# Side-chain replacements in a minibinder against a Moumouvirus protein

The target is an F-box and FNIP repeat-containing protein from an unclassified Moumouvirus.

Target sequence: MDFQYDDIWFIIINLLKDKDKVNLFTTCKYLRSFHNKIYYTDIHNYHKVKNLSFIKKINKIKYVDDGKEIPNIVNYLVITNFTFSVDIIPKNIKYLEMDLYKYFASKKFLTNKKVKIIITKPNIPSLSTINKYGGYLTPEGHGCGLLPRKFQNPNNY

Starting binder: MKEIEEYEARVDGEDVRVRLEIDDDRISIEALTDGALYRLTLRKLKNNRKSKIPYEIVEDVAEEDDPELAVQGIRYIAAEILARVLSR

Here is the predicted structure of the unmutated complex.
Amino acid sequence: MDFQYDDIWFIIINLLKDKDKVNLFTTCKYLRSFHNKIYYTDIHNYHKVKNLSFIKKINKIKYVDDGKEIPNIVNYLVITNFTFSVDIIPKNIKYLEMDLYKYFASKKFLTNKKVKIIITKPNIPSLSTINKYGGYLTPEGHGCGLLPRKFQNPNNY
Amino acid sequence: MKEIEEYEARVDGEDVRVRLEIDDDRISIEALTDGALYRLTLRKLKNNRKSKIPYEIVEDVAEEDDPELAVQGIRYIAAEILARVLSR
């Protein structure tokens, strides 16, 4: 009974979002006994989870860089400052979140690091207003531009 | 289902053909000119319910005869197209 019952509950719990796991564990003592035996797979903010006894069961502990020392339990770092130097990130970081433009500026420093690069939806820079001929210059001096609408997919608009 | 979008751009007077492929869990962009190819593939992360959907980079490949001239401009065109697509 107990072995078969535990295996079924382990499967059910692992299918739940972490919020639902926590809600389930409040219902009875038997189910609560799983709270430190399973992993929590959603992304959790460091400041919300820092005092939990089972923090080591949290796979993704997120910290937004604020110029302070990054706690060593953090493995998911969010870079919001363009000037953040990616060559000095803590070795415990497994996930590095940045916008696409920061990624392109930083990728040469990232090629030898064991981090997964997470791209957030970027703010679109206003590059199209820089060039008086309907295009723009890259920082390296290349003249670039999309050709007029005959080749653009109308579903983009 | 796979969605394909094609664009044409110009970098330093040279034509660049861009192909965008959108799957349920991936976006791939390929930019090609006579002297360079750039490909970037993003994978959509699971359980994202936010308006800003995060993506993992799973492929970032550049091939060029002159890496400082052609690929830099192509990357910016690819970045602009991706920024527009990710913003819709």

All structures and outcomes here are computed predictions, and none has been confirmed by experiment.

## K52E/D60E

The modelled interface deteriorates sharply, and no reliable binding arrangement emerges. Binder K52 has no consistent target contact, whereas strand residue D60 hydrogen-bonds to target Y103 and forms a salt bridge with K107. The longer glutamate may overshoot these partners, though the charge reversal at 52 could also matter. The starting design remains the baseline.

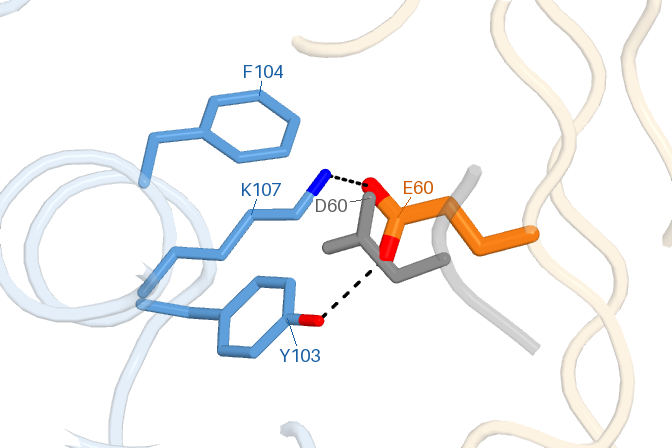
D60E near target Y103, F104 and K107, with the old side chain gray, the new one orange and target residues blue. Each close-up shows one of several predicted models, with close polar atoms joined by dashes; the text counts only contacts that most of the models share.

## K52M/E56N/A79P

This step is strongly disfavored by the calculation and yields no trustworthy complex. In the baseline, binder E56 lies against target K116 and I118, and A79 against L100 and F104. Proline at 79 probably disrupts the binder's helix, but its effect is not isolated.

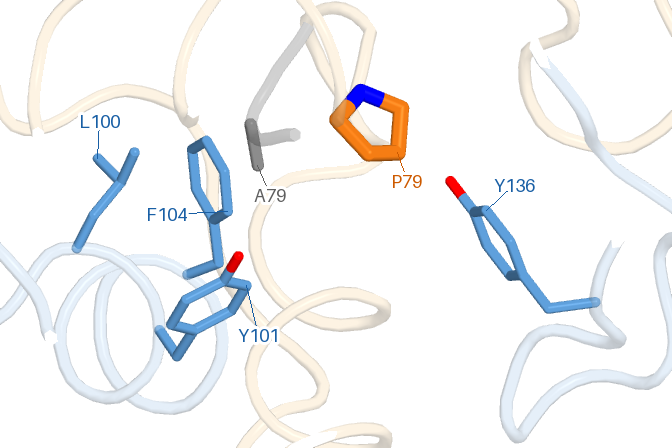
A79P laid onto the earlier pose, with target L100, Y101, F104 and Y136.

## I57L/E80N/S87N

These replacements are predicted to stabilize the complex and become the baseline. Binder L57 keeps its backbone hydrogen bond to target I117 and its contacts with Y103 and I117, losing I119. On the helix, N80 hydrogen-bonds to target Y101, where E80 bonded to Y136. N87 meets target K121 and I124 and bonds to the P122 backbone, where serine only grazed K121.

The binder also shifts: its first strand loses backbone bonds to target G145 and L147 but gains contacts with K150 and F151. The amides' new bonds may help, although no single replacement can be credited.

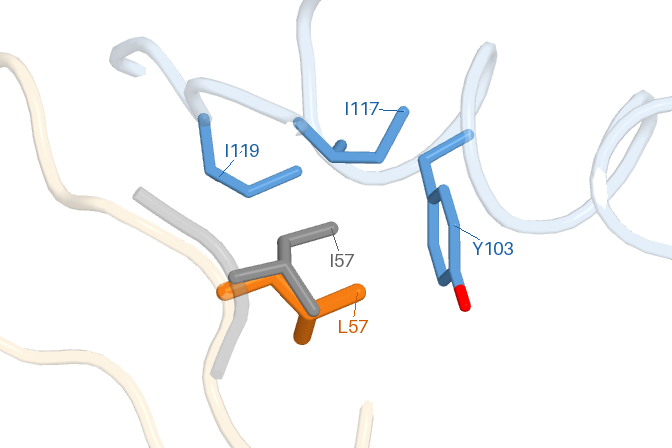
I57L beside target Y103, I117 and I119.

## L57W/N80R

The calculation heavily disfavors this pair and cannot place the binder with confidence. Tryptophan may be too bulky for leucine's place between target Y103 and I117, while arginine replaces the small amide bonded to target Y101. Neither is kept.

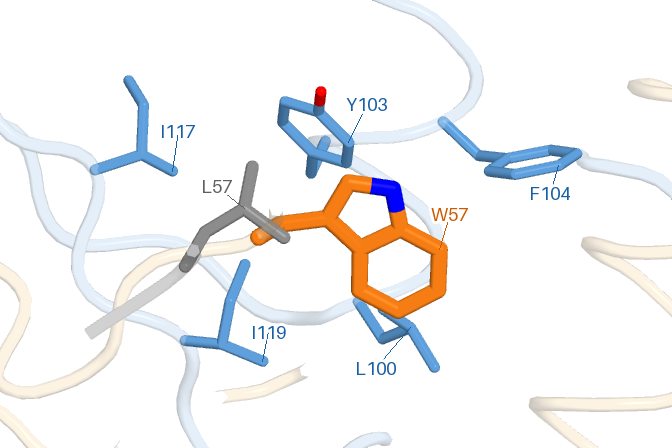
L57W laid onto the earlier pose, with target L100, Y103, F104, I117 and I119.

## I77V/A79R

The modelled interface improves, and both helix replacements carry forward. Binder position 77 goes from brushing target L146 and L147 to making no consistent contact. R79 reaches target L100, Y101 and F104, whereas alanine in the baseline reaches only F104. Arginine's long aliphatic stem plausibly covers this hydrophobic patch while leaving its charge exposed.

An accompanying shift adds a hydrogen bond from binder Y38 to target K107 and removes the salt bridge from binder E5 to target K150, so the gain may have several sources.

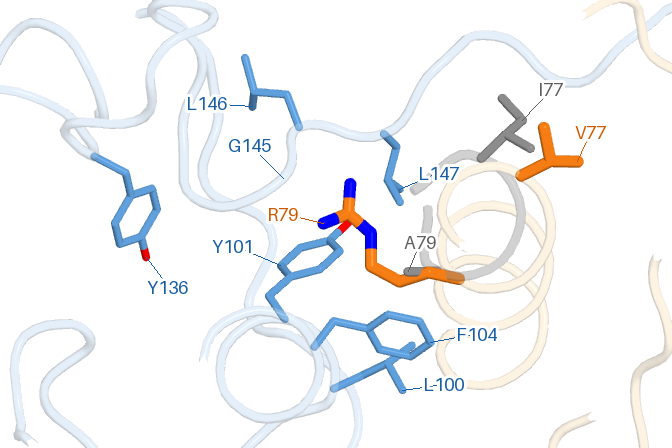
A79R and I77V with target L100, Y101, F104, Y136 and G145 to L147.

## E8D/L40K/L45P

This combination is predicted to destabilize the complex severely, leaving no dependable model. Binder E8 is peripheral, but strand residue L40 rests against target F104 and loop residue L45 against I118. Putting a charge beside the aromatic ring and constraining the loop with proline are both plausible costs. The baseline stands.

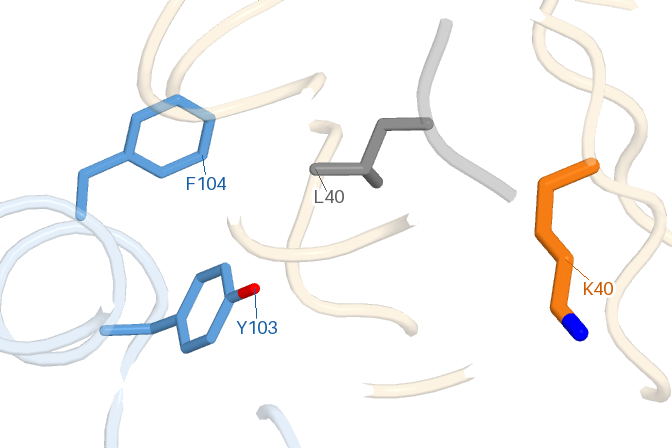
L40K laid onto the earlier pose, with target Y103 and F104.

## D60Y/L86M

The modelled interface deteriorates greatly, with no credible placement of the binder. Tyrosine cannot reproduce the salt bridge from binder D60 to target K107. Methionine replaces a helix leucine nestled against target L100, K121 and P122. This step cannot separate the two effects, and both replacements are dropped.

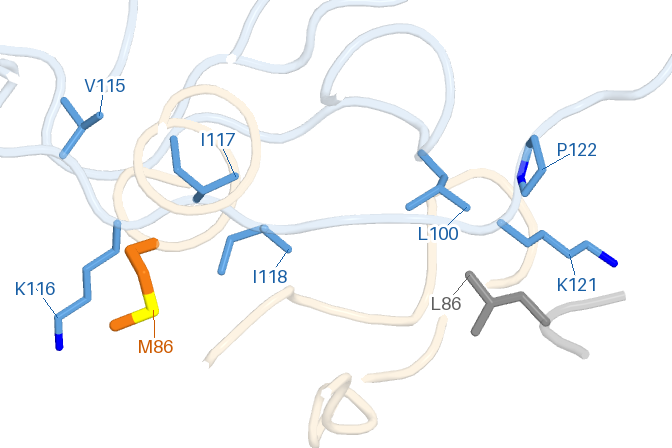
L86M laid onto the earlier pose, with target L100, V115 to I118, K121 and P122.

## E5H/I53P/P54K

The calculation favors this set, which becomes the baseline. Binder position 5 has no consistent target contact before or after, and loop position 53 merely trades a glancing contact with target I119 for one with T120.

The clearest change is at 54. Proline only skims the target strand, but lysine lies along target I118 and forms a salt bridge with E97. That pairing may outweigh the nearby positive charge of target K62, though the neighboring proline and a shift in pose could contribute.

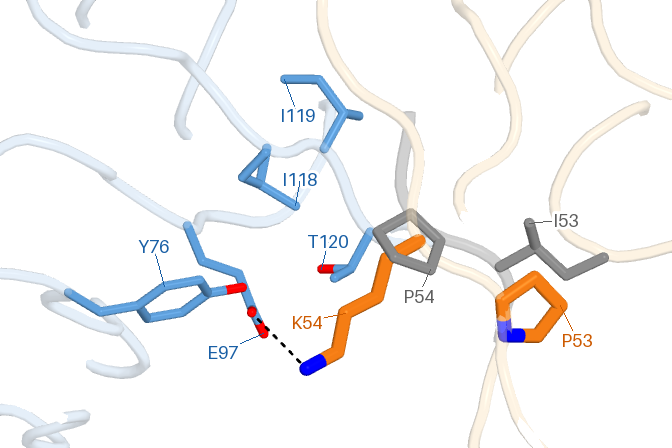
P54K and I53P with target Y76, E97, I118, I119 and T120.

## V11A/A31L/L86M

The modelled interface scores about the same, so the baseline is retained. Binder positions 11 and 31 have no regular target partners in either form. M86 keeps target L100 and K121 and exchanges P122 for T120. Methionine's tolerance here suggests that D60Y was the main problem in the previous L86M step, although the baselines differ.

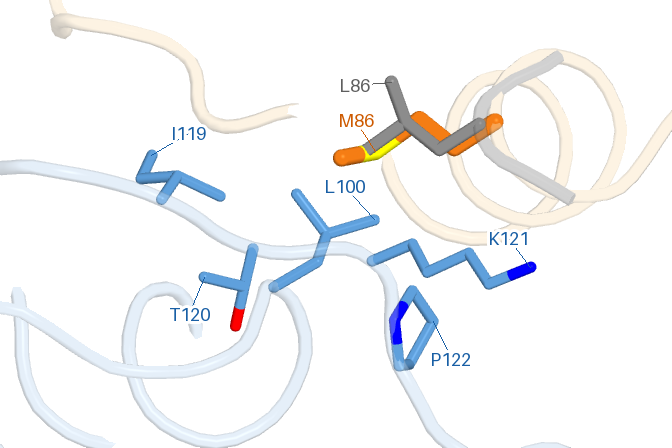
L86M with target L100 and I119 to P122.

## E56T/Q72R

This pair is predicted to destabilize the complex and is discarded. Binder T56 contacts target K116 instead of I118, while position 72 stays clear of the target. As the pose moves, binder Y38 loses target F104 and K107, L42 loses I119, and R79 approaches the like charge of K107. These indirect changes may explain the decline.

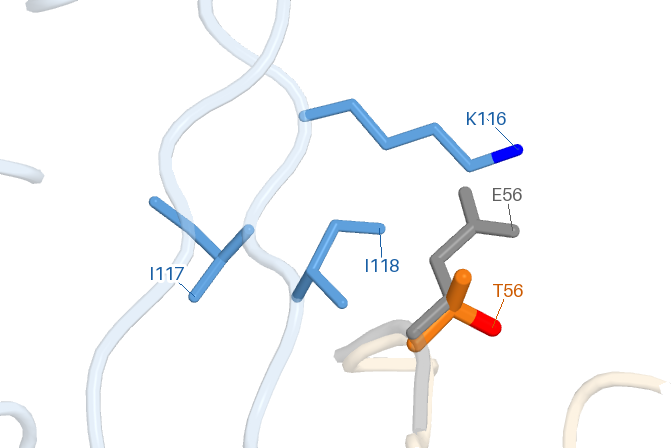
E56T beside target K116, I117 and I118.

## L57F/L82T/L86F

The calculation strongly disfavors these replacements and finds no convincing arrangement. All three binder leucines make hydrophobic contacts: L57 with target Y103 and I117, and L82 and L86 with L100. Two rigid rings may crowd this region, while threonine offers less nonpolar surface and suits a helix poorly. The leucines stay.

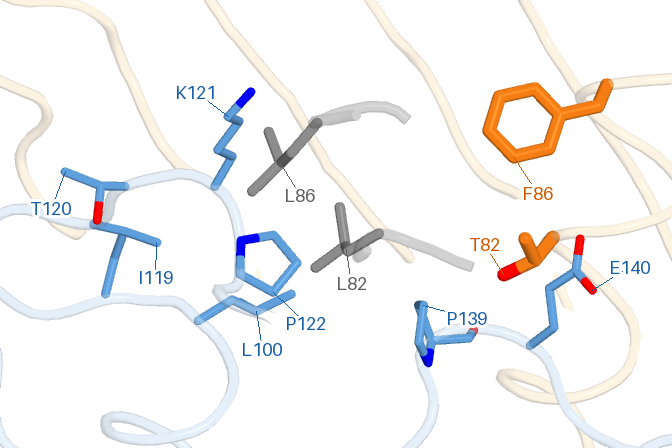
L86F and L82T laid onto the earlier pose, with target L100, I119 to P122, P139 and E140.

## R10K/K54E/N80H

The modelled interface deteriorates markedly, leaving the baseline unchanged. Binder position 10 remains out of contact. E54 still touches target I118, but now faces E97 with a like charge in place of a salt bridge. H80 loses asparagine's contact with target L146, and binder R79 slips off target L100. Repulsion at 54 is a likely contributor, consistent with the earlier gain when lysine arrived.

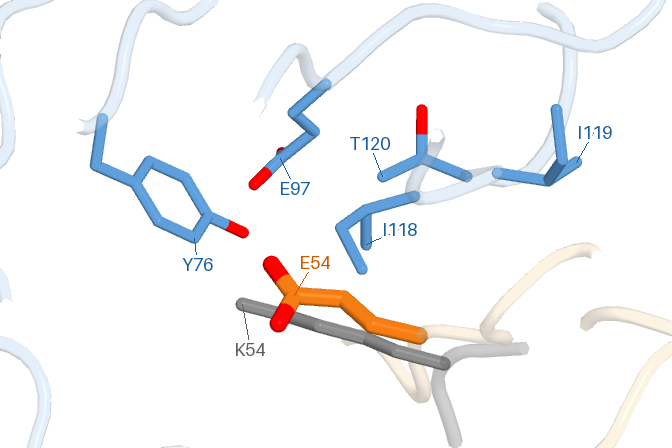
K54E with target Y76, E97, I118, I119 and T120.

## Y55F/L57I/R79L

A large destabilization of the complex is predicted, and the set is rejected. Binder F55 preserves the backbone bond to target I119, and I57 keeps leucine's contacts while adding I119. L79 retains target F104 and gains I124 but loses L100 and Y101. The binder repositions, also breaking its Y38 bond to target K107. With the strand pairing intact, losing arginine's reach is a reasonable suspect.

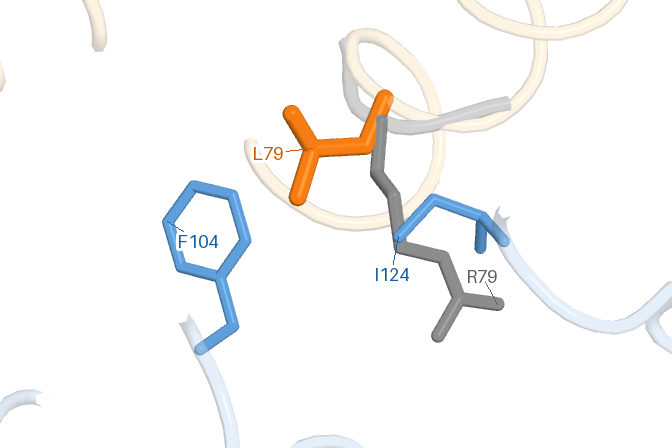
R79L with target F104 and I124, the old binder laid onto the new pose.

## V11L/Y38D/L57M

This step is disfavored by the calculation and is not kept. Binder L11 gains target F151, and M57 adds I119 to leucine's contacts. However, D38 loses both tyrosine's contact with target F104 and its hydrogen bond to K107, and binder R79 leaves target L100. Aspartate is probably too short to replace the ring, even with a charge complementary to K107.

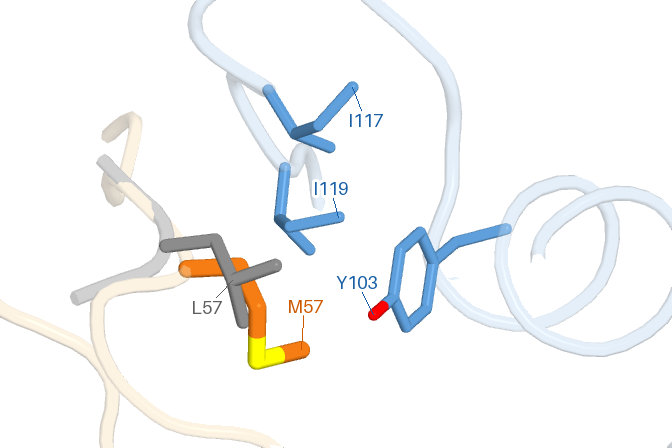
L57M beside target Y103, I117 and I119.

## E56D/R75A/N80S

The modelled interface deteriorates substantially. The shorter binder D56 only grazes the target strand, and S80 bonds to target Y136 instead of touching L146. A75 removes a like charge near target K107, but binder R79 moves toward that lysine and off L100, while binder Y38 loses target F104 and K107. These losses seem to outweigh any electrostatic relief.

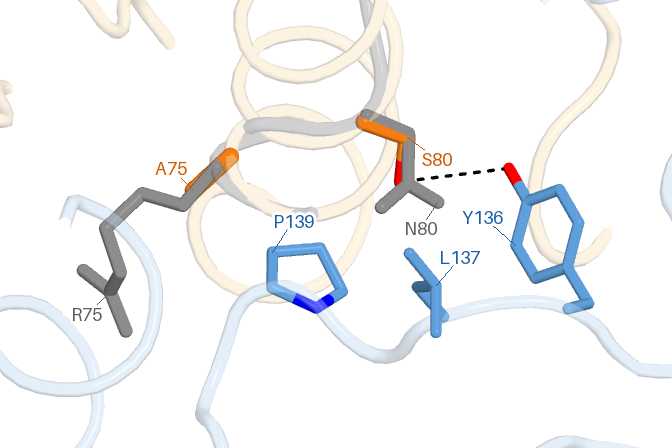
N80S and R75A with target Y136, L137 and P139, the old binder laid onto the new pose.

## What the predictions favor

The best design is the baseline reached with E5H/I53P/P54K, which also carries I57L/E80N/S87N and I77V/A79R. Its modelled interface is confidently placed and far better than the starting one.

Final binder: MKEIHEYEARVDGEDVRVRLEIDDDRISIEALTDGALYRLTLRKLKNNRKSKPKYELVEDVAEEDDPELAVQGIRYVARNILARVLNR

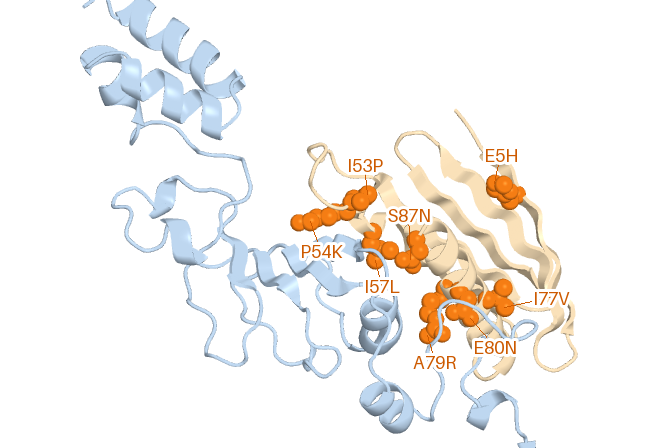
The final complex, target pale blue and binder pale orange, with side chains that differ from the start as orange spheres.

The predictions favor a binder strand whose residues 55 and 57 pair through their backbones with target I119 and I117. Along it, they prefer leucine at 57, glutamate at 56 against target I118, and aspartate at 60 for Y103 and K107. Just before the strand, lysine at 54 complements target E97.

The target's L100, Y101 and F104 patch is best covered by binder R79, leucines at 40, 82 and 86, and Y38, which also bonds to target K107. Methionine appears tolerable at 86. Binder L42 and L45 add nonpolar contacts with target I119 and I118, while asparagines at 80 and 87 meet L146 and P122.

Changes to avoid include aromatics at 57, negative charge at 54, replacing D60 or Y38, lysine at 40, and proline at 45 or 79. Each was tried only alongside other replacements, so these cautions remain inferences.